An arginine sits in a loop between two strands of our target, a DNA-binding transcriptional regulator of the LysR family from Paraburkholderia. Our binder, a nanobody, lies against that loop, the strands and the neighboring helices.

Target sequence: MTAVQSANPGNSFATDEFAQIQTFIKVVDDGSFSAAARCTNSSVSSIARQLQALQVELGIRLLNRTTRGLALTEPGQVFHDRVSTIAREFSNAKSEAASFRGPDHFLTCCSDTRTWALIFH

Starting nanobody: QVQLQESGGGLVQAGGSLRLSCAASGTRISLYILGWYRQAPGKEREFVATIYHSGRARYADSVKGRFTISRDNAKNTVYLQMNSLKPEDTAVYYCAVNLMFSDDSGEPGAYWGQGTQVTVSS

Predicted complex (target, then binder):
């Protein structure tokens, strides 16, 4: 298993970053912080903190605040397109691997964040 | 400055079709959630359709199966294809840029067009 995190200063990839990316995808896809918070069983303030942490880690502003709400930046739109594809391919890879468990074992796809953490530690 | 201009409205007989267009300037529509709303005389403005960044669309129950929202980011334009039109679809149709909100209130869009009249005769 290849560790997702690195001990190198300034280049560390935290396990939280992939969760933060998934939160970003959900917010954009749902168009609402509240809807994303309900889906992830978290608070709107937690969602906002995750997105802010992601922007700091990337050094890129993904969302612009306006007086009435938030919109994507151009870098945010590009990033969303790319990470959405990566997330789908990761889900596909998990499903393909699971198909080798045998004919009498049936799995329903699920959003088990504990499985993600184990993979990316 | 964001500007939205609707077009494609007009008079059409019941059962007919129209395609509305909304050309945007001063921004890129790919950055926003986009929507169509309508307002009949003496009535409140009501939701018609929304298209999200992913391409997912939502529709009011009254128009599901008859209307299709789409967008062309290269032309910076949003469309509403309206089929099987009914007299109750008569209204001024507005295109709007919607923003992500911290709650589910579904506030009206941040920027609105001037509207285009659609009249469906029986």
């Amino acid at each position: 298993m290849t560790a997702v995190q690195s001990a190198n200063p300034g280049n560390s990839f935290a396990t939280d970053e992939f969760a933060q990316i998934q939160t970003f995808i959900k917010v954009v896809d749902d168009g609402s912080f509240s809807a994303a918070a309900r889906c992830t069983n978290s608070s709107v303030s937690s969602i906002a903190r995750q997105l802010q942490a992601l922007q700091v880690e990337l050094g890129i502003r993904l969302l612009n605040r306006t007086t009435r709400g938030l919109a994507l930046t151009e870098p945010g739109q590009v990033f969303h397109d790319r990470v959405s594809t990566i997330a789908r391919e990761f889900s596909n890879a998990k499903s393909e691997a699971a198909s080798f468990r045998g004919p009498d074992h049936f799995l329903t796809c699920c959003s088990d964040t504990r499985t993600w953490a184990l993979i990316f530690h | 400055q964001v500007q939205l201009q609707e077009s494609g409205g007009g008079l059409v007989q019941a059962g007919g079709s129209l395609r509305l267009s909304c050309a945007a300037s001063g921004t890129r529509i790919s950055l926003y959630i986009l929507g169509w709303y309508r307002q009949a005389p003496g009535k409140e403005r009501e939701f018609v359709a929304t298209i999200y960044h992913s391409g997912r669309a939502r529709y009011a129950d009254s128009v599901k199966g008859r209307f299709t929202i789409s967008r062309d980011n290269a032309k910076n334009t949003v469309y509403l294809q309206m089929n099987s039109l009914k007299p109750e679809d008569t209204a001024v149709y507005y295109c709007a840029v919607n923003l992500m909100f911290s709650d589910d209130s579904g506030e009206p869009g941040a920027y609105w067009g001037q509207g285009t009249q659609v009249t469906v005769s029986s």

Every structure here is predicted, and every outcome comes from comparing computed interfaces, with nothing measured. Residues are numbered sequentially along each chain, not by an antibody scheme.

At the start, the binder's CDR1 loop meets target Ala71 through Gln77, and CDR2 meets target Val28 through Gly31. CDR3 reaches from that arginine, Arg68, to the target helix bearing Phe33 and Ser34. Each mutant is made from the best design so far and compared with it.

How is L99N expected to bind, relative to the starting design?

Result: Likely worse. Binder Leu99, in CDR3, rests against target Thr66 and the stretch from Arg68 to Ala71. With asparagine there, the nanobody cannot be placed reliably. The side chains are similar in size, which suggests that this surface prefers a nonpolar partner to an amide.

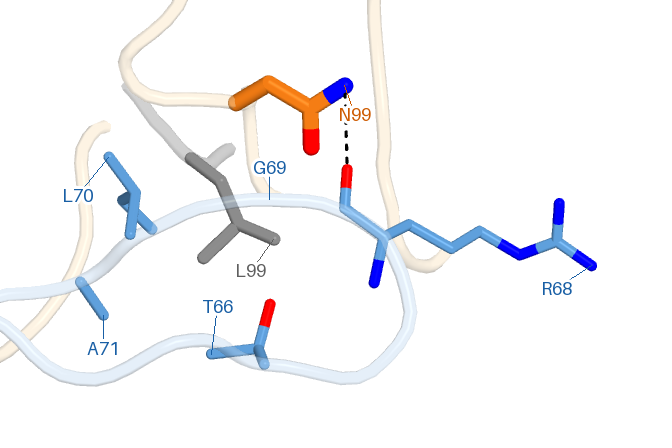
L99N, with the old side chain gray, the new one orange, and target Thr66, Arg68, Gly69, Leu70 and Ala71 blue. In every panel, a dashed line is a polar contact in that particular model; the text goes by what most predictions agree on, which may be fewer bonds.

Is L31S predicted to improve, impair or maintain binding?

Result: It likely impairs binding. Binder Leu31, in CDR1, makes a backbone hydrogen bond with target Leu72 and touches Leu72, Thr73, Glu74 and Gln77. The mutant has no dependable binding geometry. Serine could make the same backbone bond, so the missing ingredient is probably leucine's nonpolar bulk.

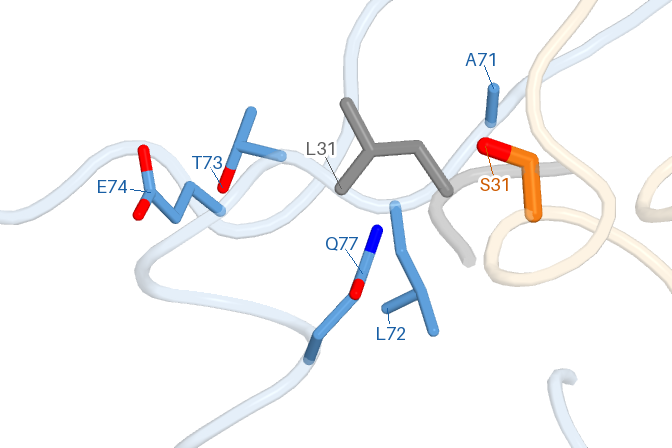
L31S beside target Leu72, Thr73, Glu74 and Gln77.

Should we expect tighter or looser binding after S54V+F101L?

Result: Looser, by prediction. Binder Ser54, in CDR2, touches target Asp29. Binder Phe101, in CDR3, leans on target Arg68 and bonds backbone to backbone with Phe33. The mutant's position is uncertain, and we cannot tell which mutation is responsible.

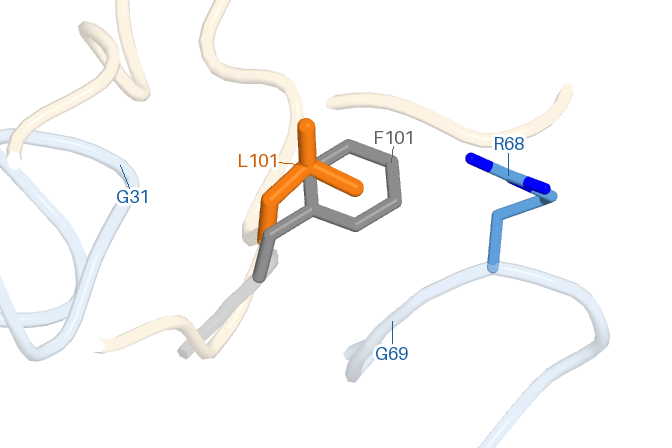
F101L near target Gly31, Arg68 and Gly69.

Does M100E raise, lower or preserve predicted binding?

Result: It lowers predicted binding. Binder Met100, in CDR3, nestles among target Val27, Gly31, Leu70 and Ala71, with a backbone hydrogen bond to Leu70. Glutamate yields no convincing complex, plausibly because a charge must shed water to enter this nonpolar pocket and gains little in return.

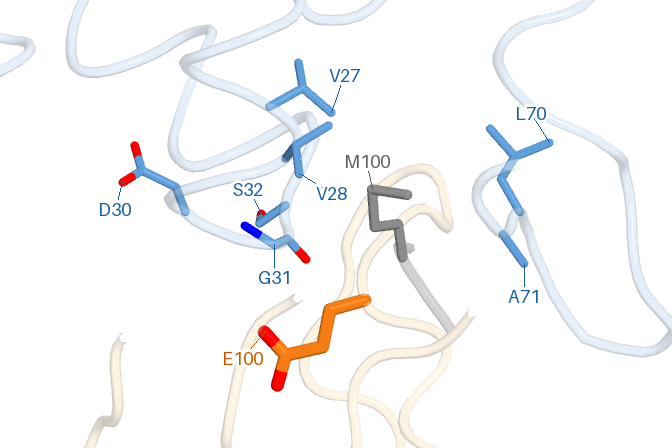
M100E among target Val27, Val28, Gly31, Leu70 and Ala71.

How should S30T+L31R compare with the best design so far?

Result: Binding is likely impaired. Binder Ser30 touches target Gln77, next to the patch covered by binder Leu31. The mutant's contacts cannot be trusted. A long, charged arginine may be a poor substitute for leucine, though this pair does not isolate it.

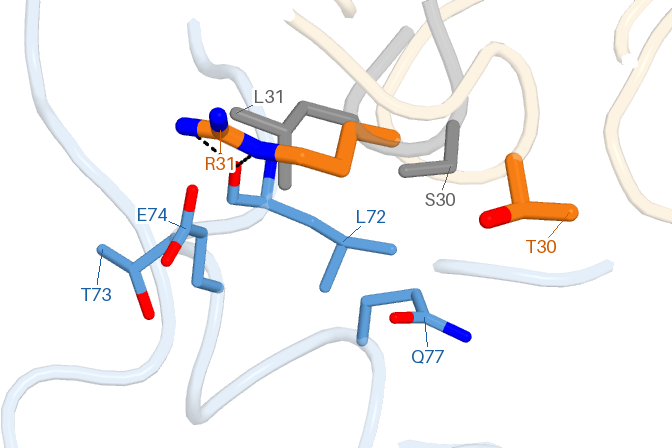
S30T+L31R beside target Leu72, Thr73, Glu74 and Gln77.

Would you expect H53V+D104H to improve, impair or maintain binding?

Result: The pair likely impairs it. Binder His53, in CDR2, lies against target Val28 and Leu72. Binder Asp104, in CDR3, hydrogen-bonds to target Ser32, touches Ser34 and forms a salt bridge with Arg38. No clear arrangement emerges for the mutant. Valine's shorter reach or the lost negative charge could each contribute.

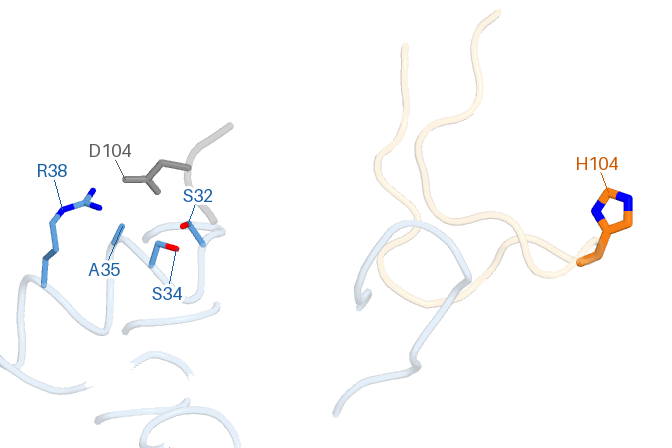
D104H, laid onto the earlier design's pose, near target Ser32, Ser34 and Arg38.

Tighter or looser after D103H?

Result: Looser in the model. Binder Asp103, in CDR3, only grazes target Ser34, yet histidine leaves the nanobody without a well-defined placement. So slight a contact does not explain the loss.

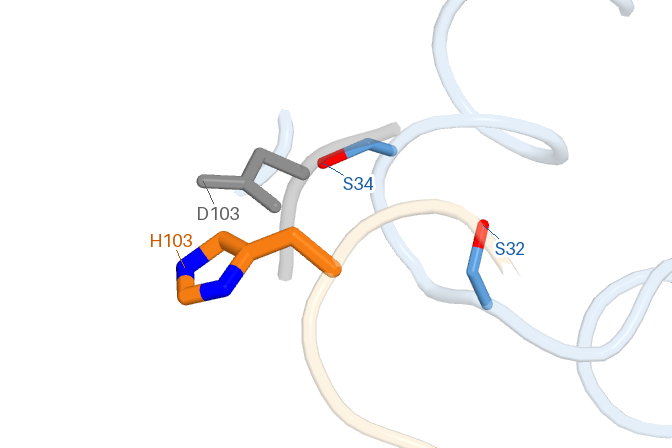
D103H near target Ser32 and Ser34.

Is Y52F+R56K expected to raise, lower or preserve binding?

Result: It is expected to lower it. In CDR2, binder Tyr52 covers target Asp30 and Gly31, and binder Arg56 hydrogen-bonds to the backbone of target Asp29. The mutant cannot be located with confidence. Both swaps look conservative, but they remove a hydroxyl and a guanidinium group, either of which may matter.

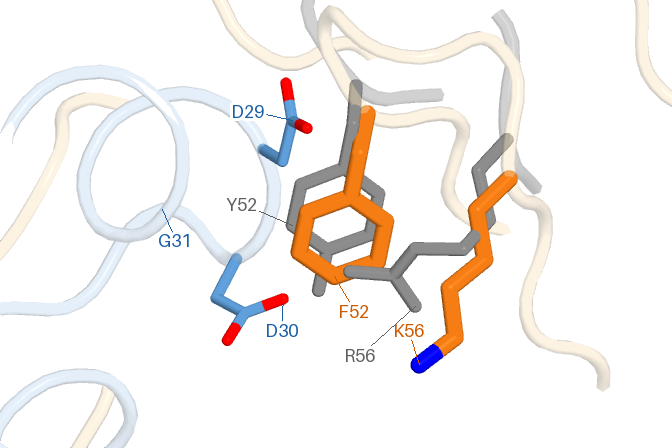
Y52F+R56K beside target Asp29, Asp30 and Gly31.

What binding outcome do we expect from H53L+D103N?

Result: Likely weaker binding. Leucine replaces the binder's histidine ring against target Val28 and Leu72, and asparagine removes a charge near target Ser34. The resulting complex is too uncertain to show which matters. The starting design is still the best so far.

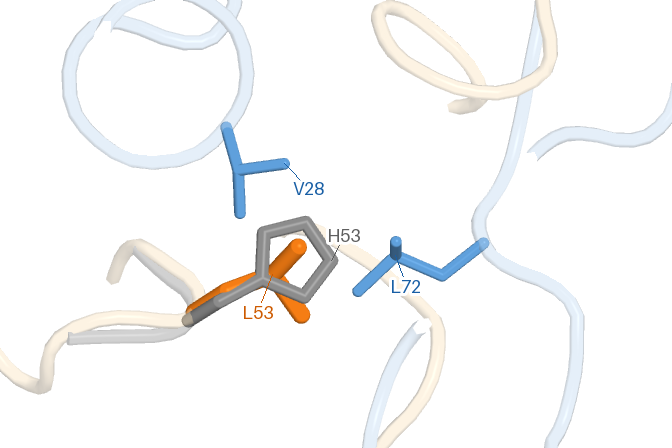
H53L, laid onto the earlier design's pose, with target Val28 and Leu72.

Does F101S improve, impair or maintain modelled binding?

Result: It likely improves binding greatly. Binder residue 101 gives up its contact with target Arg68, keeps its backbone bond to target Phe33 and adds one to Gly31. Binder Tyr111 now meets target Arg68. Meanwhile, binder Tyr52 leaves target Gly31, and binder Ser102 and Asp104 lose their hydrogen bonds to target Ser34 and Ser32, respectively. A small side chain may let the CDR3 backbone settle closer, outweighing those losses. We carry F101S forward.

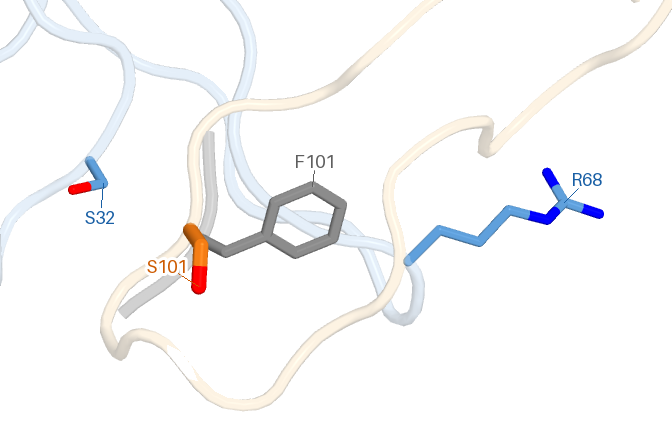
F101S with target Ser32 and Arg68.

Is binding tighter or looser after L31G+S101N?

Result: Much looser, as computed, with no reliable placement. Glycine removes the binder side chain that covers target Leu72, Glu74 and Gln77. Asparagine adds bulk where the binder's backbone pairs with target Gly31 and Phe33. Either could account for the drop.

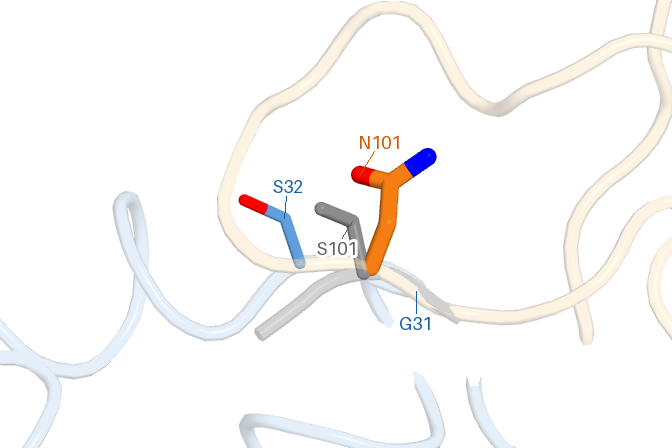
S101N near target Gly31 and Ser32.

Will M100I+G109V raise, lower or preserve computed binding?

Result: It raises computed binding by a large margin. Binder Ile100 retains methionine's contacts with target Gly31 and Leu70, including the backbone bond, and also reaches Val28 and Phe33. Farther along CDR3, Gly109 has no consistent partner, whereas the backbone of Val109 hydrogen-bonds to target Arg68. Binder Pro108 replaces Tyr111 against that arginine, and binder Tyr52 regains target Gly31.

Isoleucine may fill the pocket better, and valine may stiffen the loop, but we cannot divide the credit. Both mutations are kept.

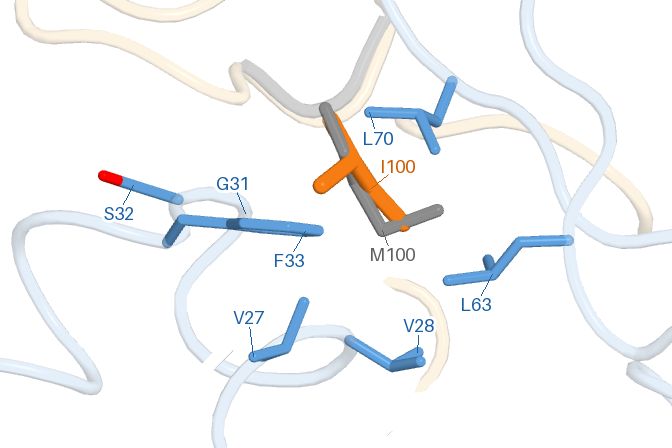
M100I among target Val28, Gly31, Phe33 and Leu70.

How is L31V+I100T expected to fare against the best design so far?

Result: Binding is likely far weaker, and no credible complex is found. Valine shortens the binder side chain facing target Leu72, Glu74 and Gln77. Threonine brings a hydroxyl to where binder Ile100 meets target Val28, Phe33 and Leu70. Both remove nonpolar surface, a plausible cause.

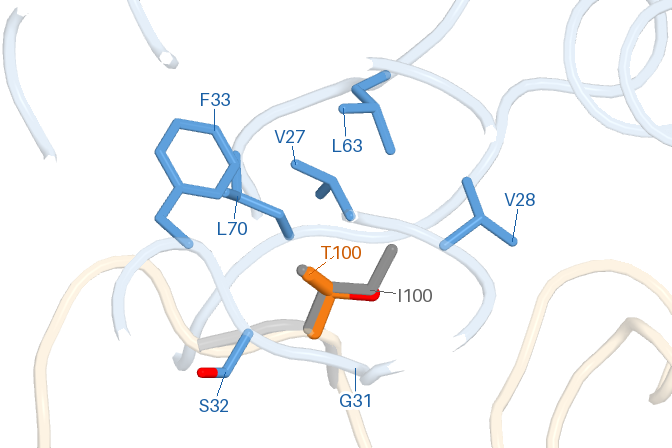
I100T among target Val28, Gly31, Phe33 and Leu70.

Should Y52K+L99Y improve, impair or maintain binding?

Result: It likely impairs binding. Binder Lys52 keeps tyrosine's contacts with target Asp30 and Gly31 but loses Asp29, and it forms no salt bridge with either acid. Binder Tyr99 adds target Thr66 and Ala71 to leucine's contacts with Arg68, Gly69 and Leu70. Elsewhere, a salt bridge from binder Arg28 to target Glu74 disappears. A broader footprint at one position does not guarantee a better design.

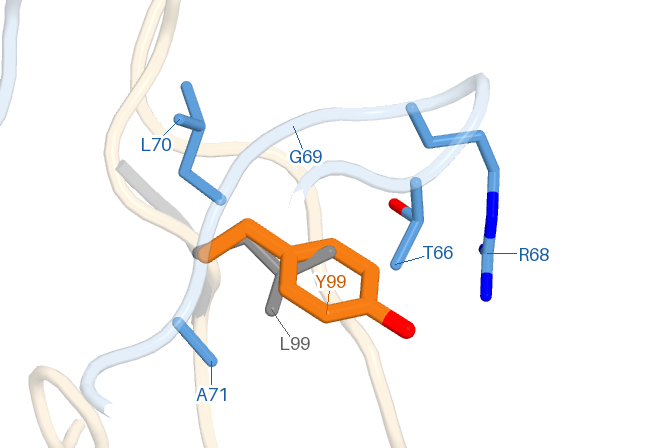
L99Y against target Thr66, Arg68, Gly69, Leu70 and Ala71.

Do we predict a tighter or looser hold after S101K+S102K?

Result: We predict a far looser one. Binder Ser101 pairs with the backbone of target Gly31 and Phe33, and binder Ser102 touches Phe33. With lysines, the nanobody finds no definite position. Long, positive side chains may crowd this close approach or be repelled by target Arg65 and Arg68.

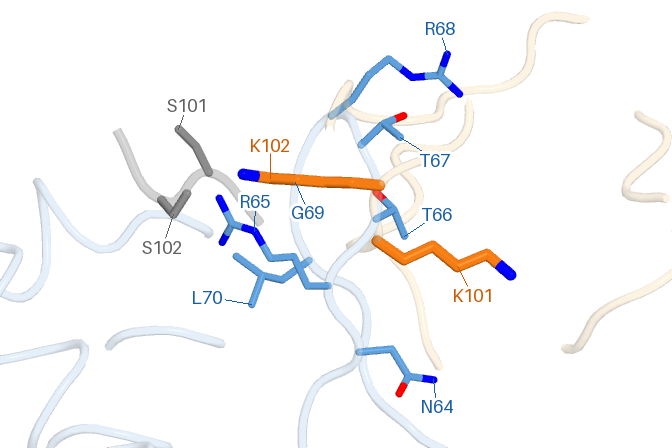
S101K+S102K, laid onto the earlier design's pose, beside target Asn64 through Leu70.

Does S30T alone improve, impair or maintain predicted binding?

Result: It likely maintains it. Binder Thr30 touches target Gln77 just as serine does, and the mutation is not kept. The salt bridge from binder Arg28 to target Glu74 is lost at no evident cost. This points to L31R as the trouble in S30T+L31R, although the surrounding design has since changed.

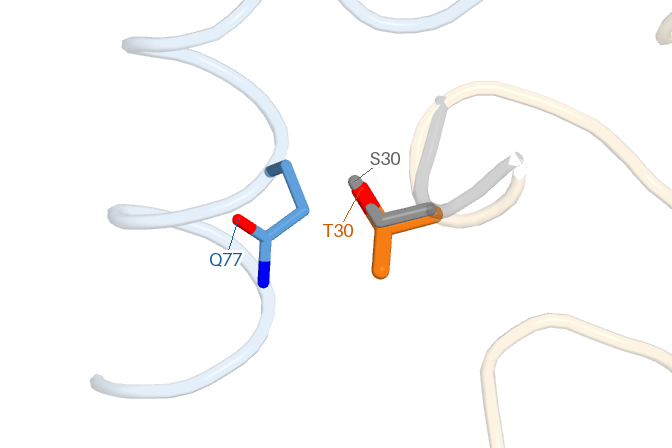
S30T beside target Gln77.

Tighter or looser with H53L+I100L?

Result: Predicted binding is much looser. Binder Leu53 touches target Val28 and Leu72, as histidine does. Binder Leu100 keeps target Gly31 and Leu70, including the backbone bond, but loses Val28 and Phe33. CDR1 also slips, with binder Ser30 leaving target Gln77 and binder Leu31 losing both its bond and its packing with target Leu72. Binder Asp104 gains a hydrogen bond to target Ser34 and a salt bridge with Arg38, which do not compensate. The pocket may prefer isoleucine's branching, but H53L also appears in an earlier weaker mutant and could share the blame.

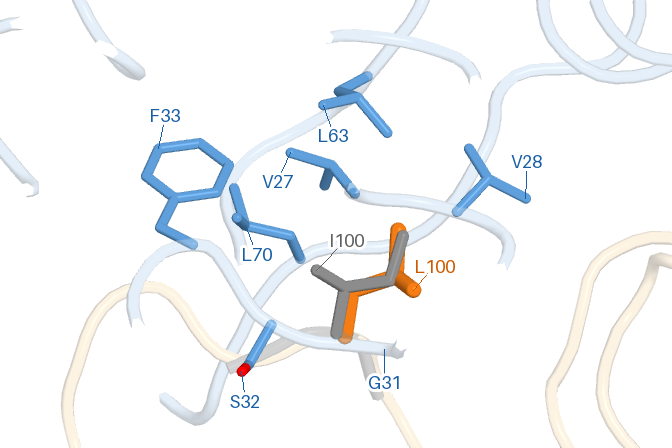
I100L among target Val28, Gly31, Phe33 and Leu70.

Does S30K+N98R raise, lower or preserve expected binding?

Result: It raises expected binding. Binder Lys30 keeps the contact with target Gln77 and adds a salt bridge to Glu74. Binder Arg28 now also rests against that glutamate, while binder Tyr52 loses target Gly31. Binder residue 98, in CDR3, has no lasting target contact as either asparagine or arginine. The new charge pair is the visible explanation, though Arg98 could act indirectly. Both mutations are kept.

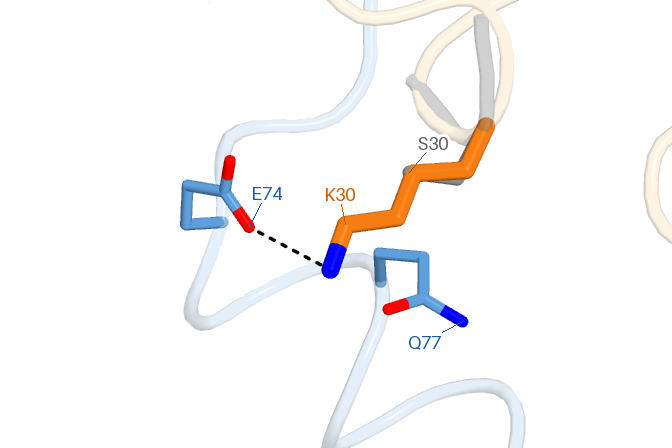
S30K beside target Glu74 and Gln77.

The best design overall carries S30K+N98R+M100I+F101S+G109V. It is predicted to bind far better than the start, and its interface is modelled with confidence.

Final sequence: QVQLQESGGGLVQAGGSLRLSCAASGTRIKLYILGWYRQAPGKEREFVATIYHSGRARYADSVKGRFTISRDNAKNTVYLQMNSLKPEDTAVYYCAVRLISSDDSGEPVAYWGQGTQVTVSS

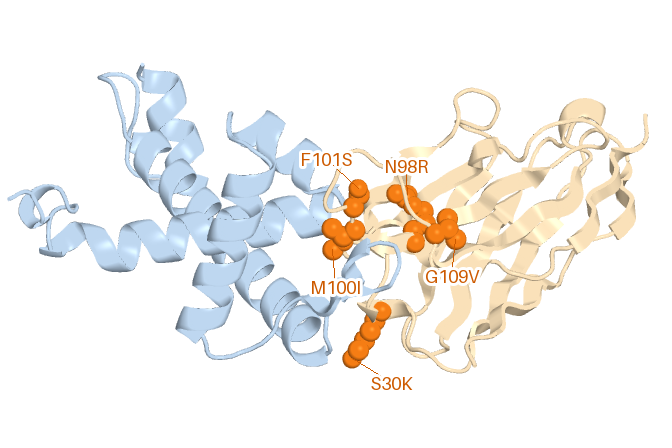
The whole final complex, with the target pale blue, the binder pale orange and the side chains that differ from the start as orange spheres.

What, then, does this target want from a binder? The predictions favor backbone pairing supported by well-fitted nonpolar side chains. Binder residue 31 pairs with target Leu72, residue 100 with target Leu70, and residue 101 with target Gly31 and Phe33. The favored binder side chains are leucine at 31 and 99, a small serine at 101, and isoleucine at 100, reaching target Val28 and Phe33. The evidence for isoleucine is shared with binder Val109, whose backbone engages target Arg68.

Around this core, the predictions favor a lysine at binder position 30 facing target Glu74, tested only alongside binder Arg98. They also favor keeping CDR2's Tyr52, His53 and Arg56 against target Val28 through Asp30, although these are only ever changed in pairs of mutations.

They disfavor a charge in the pocket at binder position 100, a small polar replacement for leucine at 31 or 99, bulk at 101, and histidine at 103. Even close chemical relatives deserve caution, since the modelled interface appears to depend on side-chain shape as well as polarity.